# Mutations in a minibinder against the sulfurtransferase TusD

The binder covers a surface of Sodalis glossinidius TusD formed mainly by a helix near the N-terminus and a strand at the C-terminus. This 65-residue minibinder lays its two helices against that surface and pairs its first strand with the target strand through backbone hydrogen bonds. All structures and binding effects described here are computed, not measured.

Target sequence: MSLDYCLMVTGPAYGNQRASSALQFARALLECGHRLGTVFFYQDGVHNANRLSAPAGDEVDLVRAWHELAQQHQVALHVCAAAALRRGVTDALQASLLKRSGENLQPGFELSGLGSLVQAALGCDRFIQF

Starting binder sequence: GLKELYKKFVNVRDDKELFKIAKKIVKEMKKEYKGDDEEEVVIIIIKKDKNGERKKIRVSLKPED

The two are predicted to dock like this:
Amino acid sequence: MSLDYCLMVTGPAYGNQRASSALQFARALLECGHRLGTVFFYQDGVHNANRLSAPAGDEVDLVRAWHELAQQHQVALHVCAAAALRRGVTDALQASLLKRSGENLQPGFELSGLGSLVQAALGCDRFIQF
Amino acid sequence: GLKELYKKFVNVRDDKELFKIAKKIVKEMKKEYKGDDEEEVVIIIIKKDKNGERKKIRVSLKPED
């Protein structure tokens, strides 16, 4: 009965409920015994990977929550590199190549391209976009 | 709540039931959404049917969708 899921998140970590809804969905599918191979962050969704983000005092730390989910369940967290760099989210490698002095990608996330999204989507039973 | 709807959604195999649950999910998400009232709340589902072909389902509250 187990299904392979892939998620795409296009909404930012804060300011709306799309990303938190995606996280709740991810937790629910895993609790029900399904598999989640990849969560792909695209467009404004790349902000879910910015470890410099600070939630308000009563908000969930969604950036950290994604990292914890990936550690607990071996979920690949892929961030569209072009969308991330355009929005000021980068890892050490891209920061060095672009001659930037810092990096802000949350541990557990990996910059990747749309090719990895296509492969994940084609390889799963259900692809859900938030 | 949304958690219970997600658990129902992820287990259902029937396409009609999947769509009904997806509509309820979108309705509940819209109710909790703090953004602009005119912003569309939508979920896109791509799944394999019984013949192995991929089927795209777009779920929103607006009639044209």
């Amino acid at each position: 009965m187990s299904l392979d899921y892939c998620l795409m998140v296009t909404g930012p970590a804060y300011g709306n409920q799309r990303a938190s809804s995606a996280l709740q969905f991810a937790r629910a599918l895993l609790e029900c015994g399904h598999r989640l191979g990849t969560v792909f962050f695209y467009q404004d969704g790349v902000h879910n990977a910015n470890r410099l983000s600070a939630p308000a005092g009563d908000e969930v730390d969604l950036v950290r929550a994604w990292h914890e989910l990936a550690q607990q369940h071996q979920v690949a967290l892929h961030v569209c590199a072009a969308a991330a760099l355009r929005r000021g989210v980068t890892d050490a490698l891209q920061a060095s190549l672009l001659k930037r002095s810092g990096e802000n990608l949350q541990p557990g996330f990996e910059l990747s391209g749309l090719g990895s999204l296509v492969q994940a989507a084609l390889g799963c039973d259900r692809f859900i976009q938030f | 709540g949304l958690k219970e709807l997600y658990k129902k959604f992820v287990n259902v195999r029937d396409d009609k039931e999947l769509f009904k649950i997806a509509k309820k999910i979108v309705k509940e998400m819209k109710k909790e959404y703090k953004g602009d009232d005119e912003e569309e709340v939508v979920i896109i589902i791509i799944k394999k049917d019984k013949n192995g072909e991929r089927k795209k389902i777009r779920v929103s509250l607006k009639p044209e969708d």

Each trial mutates the reference, meaning the best design so far, and is compared with it. Residues belong to the binder unless assigned to the target.

Trial 1. Tyr6Val and Lys24Arg are made in the starting design. Tyr6, in the first helix, lies against target Ser21, Gln24 and Phe25 and hydrogen-bonds to the serine's backbone; Lys24, in the second helix, has no lasting contact. The pair is predicted to weaken binding and is discarded. Val6 touches only target Phe25 and Ala28, while Arg24 stays off the interface, so loss of the ring is the likelier cause.

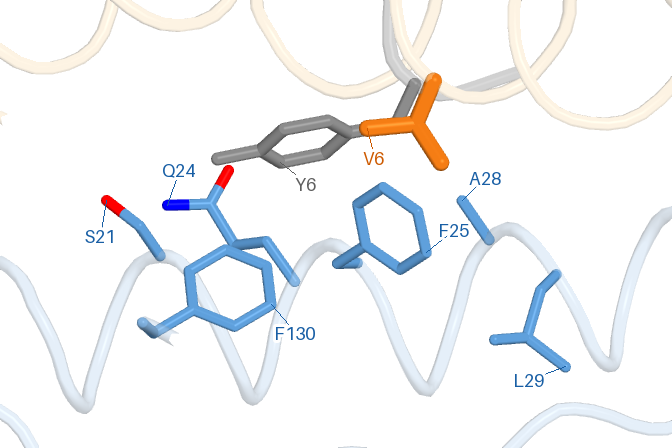
Tyr6Val near target Ser21, Gln24, Phe25 and Ala28, with the old side chain in gray, the new one in orange and target residues in blue. Dashes in these pictures mark polar contacts in a single prediction; a bond that most other predictions lack is treated as absent in the text.

Trial 2. Val10Ala is combined with Leu18Phe. Val10, in the first helix, nestles among target Tyr5, Phe25, Leu29, Cys32 and His34; Leu18, in the second, touches target Arg126. With these mutations, affinity is expected to decrease slightly, and the reference stands. Ala10 keeps its backbone hydrogen bonds and adds one to target Arg126, but packs against only target Phe25 and Leu29. Phe18 still meets the arginine. The contacts do not establish which mutation is responsible.

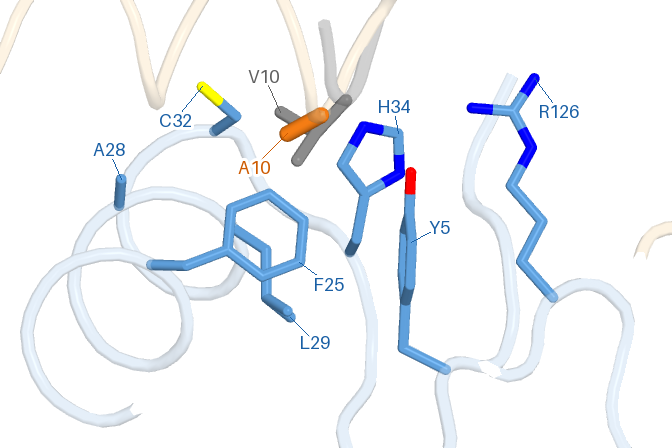
Val10Ala among target Tyr5, Phe25, Leu29, Cys32 and His34.

Trial 3. Lys8Glu, Met29Ile, Gly35Ile and Lys48Arg are introduced together. Met29, in the second helix, touches target Ser21 and Phe130, and Lys48, in the first strand, pairs with the backbone of target Asp125. Lys8 in the first helix and Gly35 in a loop have no stable partners. The set renders the modelled binder more potent at binding and becomes the reference. Ile29 and Ile35 both meet target Gln17, Arg48 bonds instead to the backbone of target Leu122, and Tyr33 gains hydrogen bonds to target Ser20 and Gln24. A better-seated second helix may explain the gain, though no mutation is isolated.

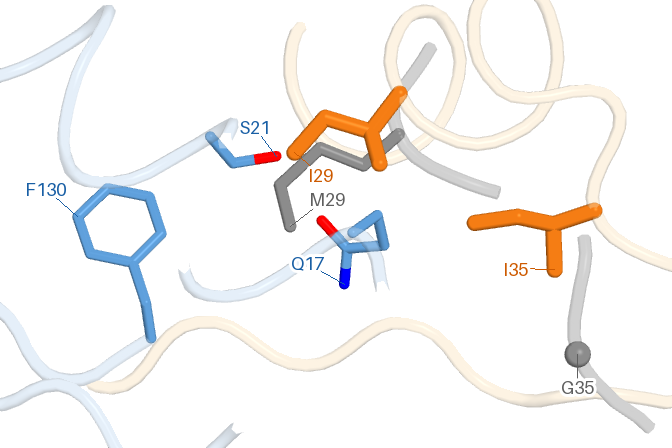
Met29Ile and Gly35Ile with target Gln17, Ser21 and Phe130.

Trial 4. Val10Ala is made alone, shortening the side chain that sits among target Tyr5, Phe25, Leu29, Cys32 and His34. Predicted binding is on par with that of the reference, which is retained. Ala10 preserves the backbone hydrogen bonds to target Tyr5 and His34 and the packing against target Phe25 and Leu29, suggesting that valine's additional contacts contribute little.

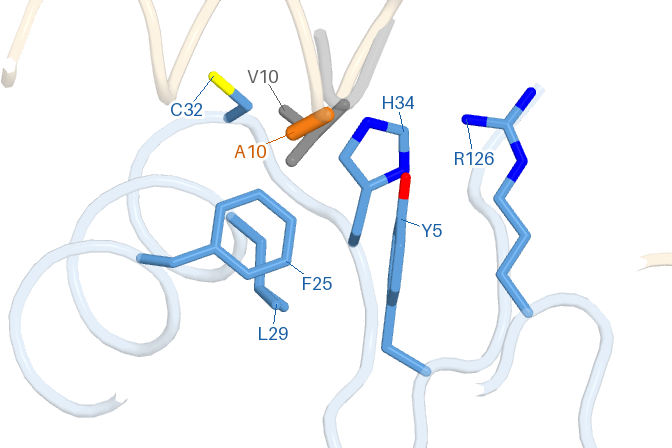
Val10Ala with target Tyr5, Phe25, Leu29 and His34.

Trial 5. Val26Leu, in the second helix, and Glu64Gly, near the C-terminus, replace residues with no persistent target contact. The pair is predicted to improve binding and is carried forward. Neither new residue engages the target, so the contacts do not explain the gain. An effect on the binder's own fold is possible.

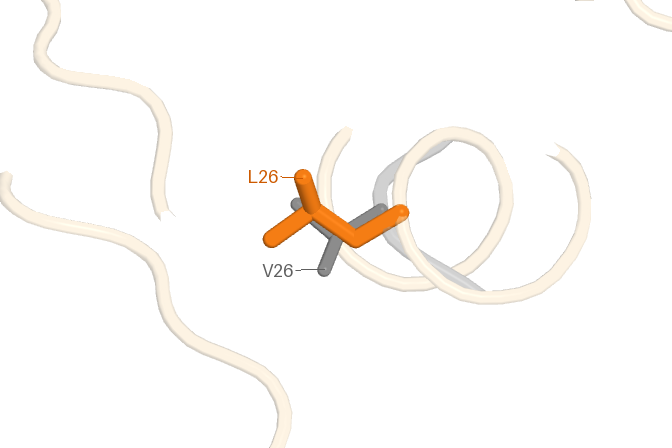
Val26Leu, with no target residue near enough to be drawn.

Trial 6. Tyr6Val is made alone, at a point where the tyrosine rests on target Gln24 and Phe25. With this mutation, affinity is expected to fall sharply, and Tyr6 stays. Val6 reaches target Phe25 and Ala28 but not the glutamine, and Tyr33 loses its hydrogen bond to target Ser20. A short, branched side chain probably cannot cover the target helix as the broad ring does, and valine is also a relatively poor helix former.

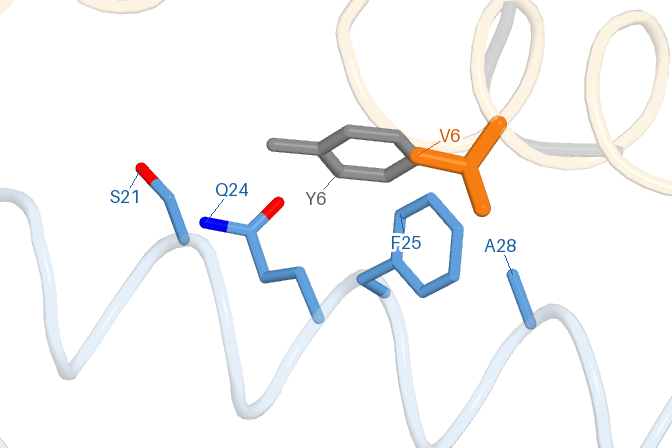
Tyr6Val beside target Ser21, Gln24, Phe25 and Ala28.

Trial 7. Val10Ala is applied to the reference that now carries Leu26 and Gly64. The valine still touches target Tyr5, Phe25, Leu29, Cys32 and His34. The mutation renders the binder slightly more potent in predicted binding and is adopted. Ala10 makes the same contacts as in trial 4, while Tyr6 and Ile29 gain target Phe130 and Asn11 gains target Cys32. Alanine may let the helix settle a little better, but the benefit appears to depend on the surrounding sequence.

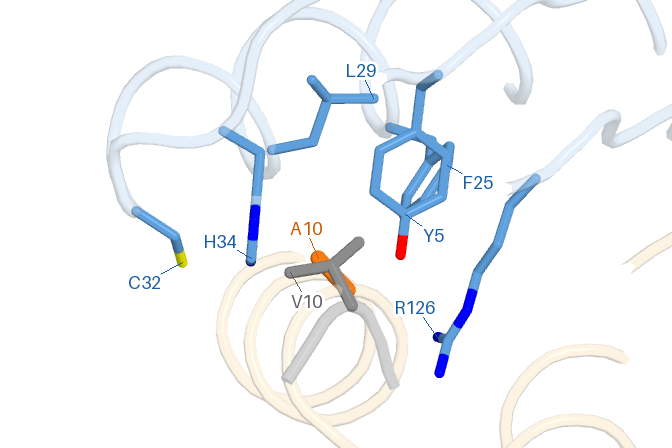
Val10Ala alongside target Phe25, Leu29, Cys32 and His34.

Trial 8. Lys3Pro accompanies Tyr33Leu. Lys3, early in the first helix, forms a salt bridge with target Glu31. Tyr33, in the second helix, lies against target Gln17 and Ser20 and hydrogen-bonds to target Ser20 and Gln24. Computed binding is worse than that of the reference, and neither mutation is kept. Pro3 loses the salt bridge, and Leu33 touches only target Gln17. Leucine has no hydroxyl to offer this polar patch, a plausible cause, although this trial does not separate the two losses.

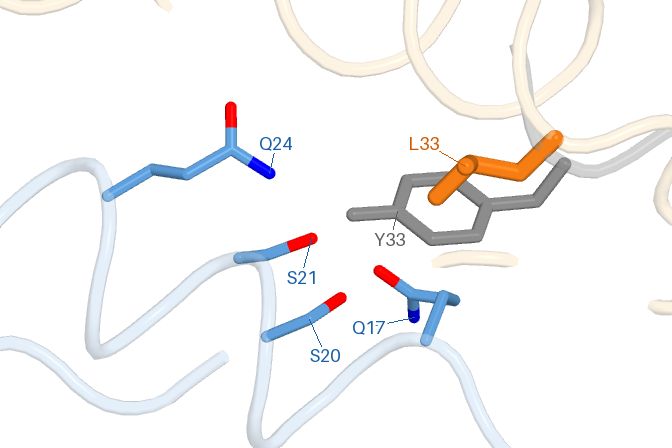
Tyr33Leu with target Gln17, Ser20, Ser21 and Gln24.

Trial 9. Leu18Tyr is paired with Tyr33Asp. Leu18 only grazes target Arg126, whereas Tyr33 engages target Gln17, Ser20 and Gln24. The pair is predicted to weaken binding greatly and is dropped. Tyr18 gains packing and a hydrogen bond with target Arg126, but Asp33 meets only target Asn16, and Tyr6 and Ile29 both leave target Phe130. The short, charged aspartate probably cannot replace the tyrosine's reach and packing, though Tyr18 may also contribute.

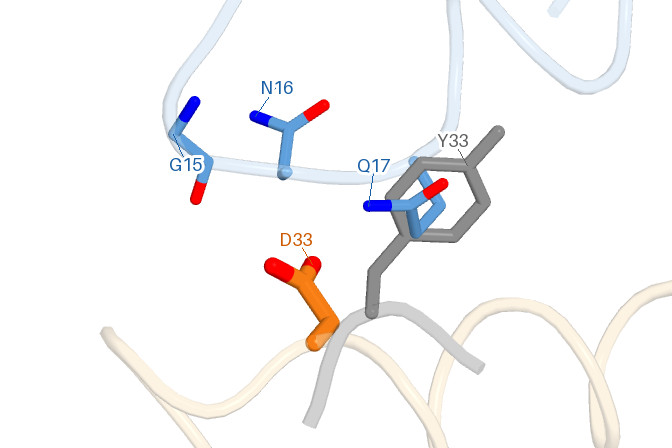
Tyr33Asp near target Gly15, Asn16 and Gln17, with the old binder superimposed on the new pose.

Trial 10. Lys3Pro is combined with Ile44Thr. Lys3 bridges to target Glu31, and Ile44, in the first strand, both touches target Gln129 and pairs with its backbone. Affinity is expected to stay about the same, and the reference is unchanged. The salt bridge and the isoleucine's packing disappear, but Thr44 keeps the backbone hydrogen bond. Both lost contacts seem dispensable, which points to Tyr33Leu as the cause in trial 8.

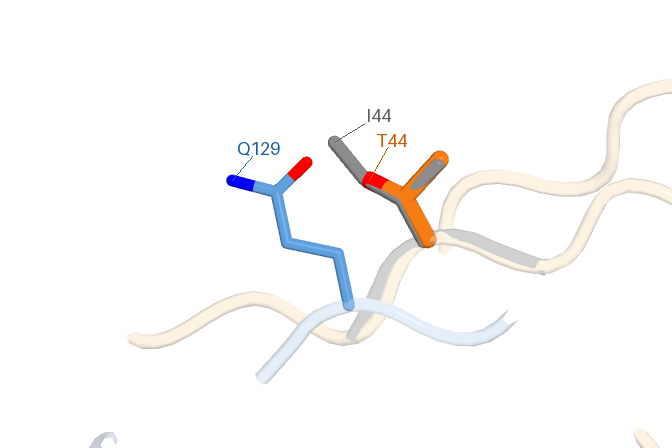
Ile44Thr next to target Gln129.

Trial 11. Lys3Pro, Phe9Leu, Lys24Arg and Glu39Val are made together. Phe9, in the first helix, spans target Phe25 and Ile128, and Lys3 pairs with target Glu31; Lys24 and the loop residue Glu39 have no lasting contacts. The set renders the modelled binder far less potent at binding and is discarded. Leu9 keeps target Phe25 and forms a backbone hydrogen bond to target Arg126, but loses target Ile128. Pro3 and Arg24 lack stable partners, and Val39 merely brushes target Arg18. Loss of the ring linking the target's helix and strand is a likely, though unisolated, cause.

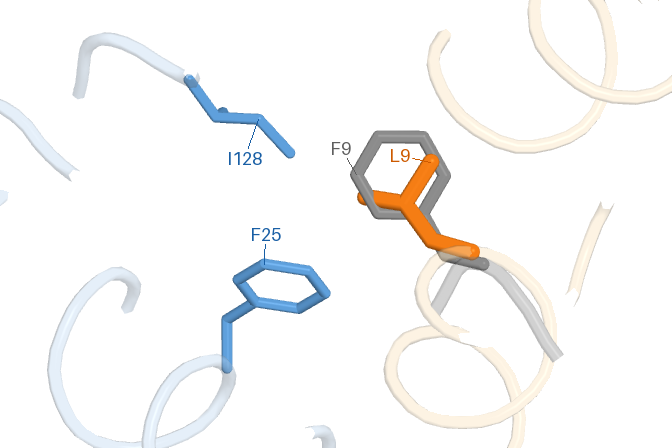
Phe9Leu with target Phe25 and Ile128.

Trial 12. The mutations are Tyr6Met, Phe9Val, Ile29His and Val42Tyr. Tyr6 touches target Gln24, Phe25 and Phe130; Phe9, target Phe25 and Ile128; and Ile29, target Gln17 and Phe130. Val42, in the first strand, skims target Gln129 and Phe130. Predicted binding is far worse than that of the reference, which stands. Met6 and His29 both lose target Phe130, although each now reaches target Ser21. Val9 loses target Ile128, and Tyr42 scarcely reaches target Arg18. Thinner hydrophobic packing probably accounts for the decline, but it cannot be assigned to one mutation.

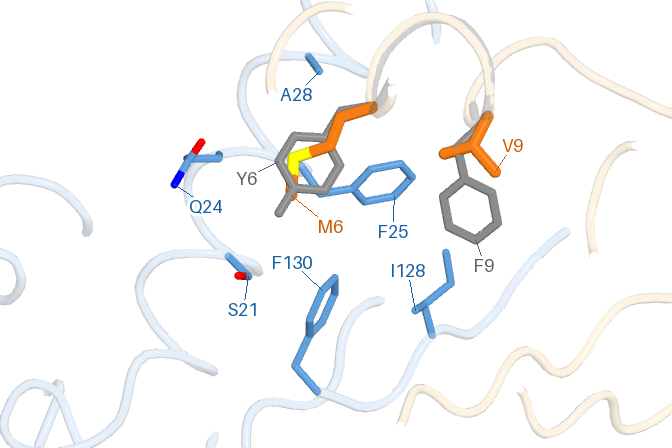
Tyr6Met and Phe9Val with target Ser21, Gln24, Phe25, Ile128 and Phe130.

Trial 13. Lys3Tyr, Arg13Glu, Ile44Thr and Lys56Leu are combined. Lys3 pairs with target Glu31 and Ile44 with target Gln129. The loop residue Arg13 contacts target Met1 and Leu3, close to the like charge of target Arg126; Lys56, in the second strand, has no regular partner. The set has essentially no predicted effect on binding and is not adopted. Tyr3 lies along target Arg27, Ala28 and Glu31, adding hydrogen bonds. Glu13 removes the like-charge pairing but hardly touches the target, Thr44 keeps only its backbone bond, and Leu56 remains unengaged. The gains and losses may cancel, or each may be small.

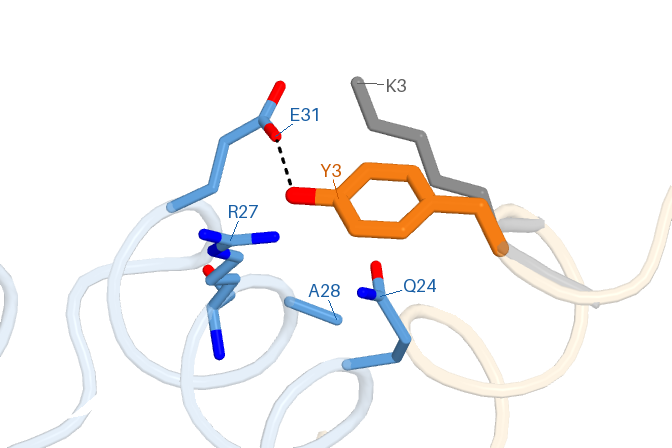
Lys3Tyr beside target Gln24, Arg27, Ala28 and Glu31.

Trial 14. Lys3Pro and Leu18Phe replace the salt-bridge partner of target Glu31 and a residue in marginal contact with target Arg126. With these mutations, affinity is expected to stay roughly level, and the reference is retained. Pro3 again lacks a partner, while Phe18 rests against the arginine. Both positions appear tolerant of these substitutions.

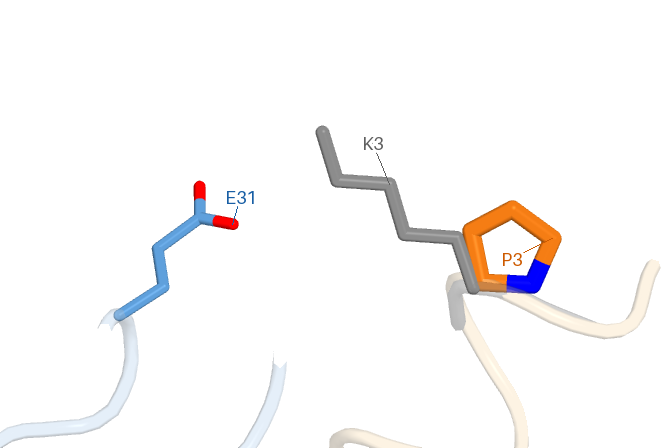
Lys3Pro near target Glu31.

The best design overall comes from trial 7 and carries Lys8Glu, Val10Ala, Val26Leu, Met29Ile, Gly35Ile, Lys48Arg and Glu64Gly. It is predicted to bind far better than the starting design, and its interface is modelled with confidence.

Final binder sequence: GLKELYKEFANVRDDKELFKIAKKILKEIKKEYKIDDEEEVVIIIIKRDKNGERKKIRVSLKPGD

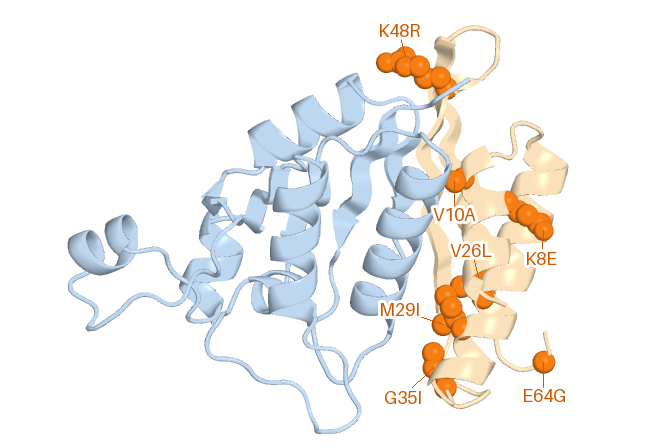
The final complex, with the target in pale blue, the binder in pale orange and side chains that differ from the start as orange spheres.

Against this target, the predictions favor aromatic residues at binder positions 6, 9 and 33. Tyr6 and Phe9 cover the hydrophobic patch of target Phe25, Ile128 and Phe130, while Tyr33 offers a ring and a hydroxyl to the polar patch of target Gln17, Ser20 and Gln24. Only Tyr6 is tested alone, but every design lacking one of these rings is predicted to bind worse, so smaller, nonaromatic replacements are best avoided.

Around this core, the favored design has a small residue at position 10, with alanine at most slightly ahead of valine, and backbone pairing from positions 44 and 46 to target Gln129 and Phe127. Isoleucines at 29 and 35 beside target Gln17, and Arg48 at the backbone of target Leu122, are supported only as part of a group; the noncontacting Leu26 and Gly64 are supported only as a pair. The salt bridge at position 3 and side-chain packing at position 44 appear optional, so the predictions favor leaving room for variation there while preserving the three rings.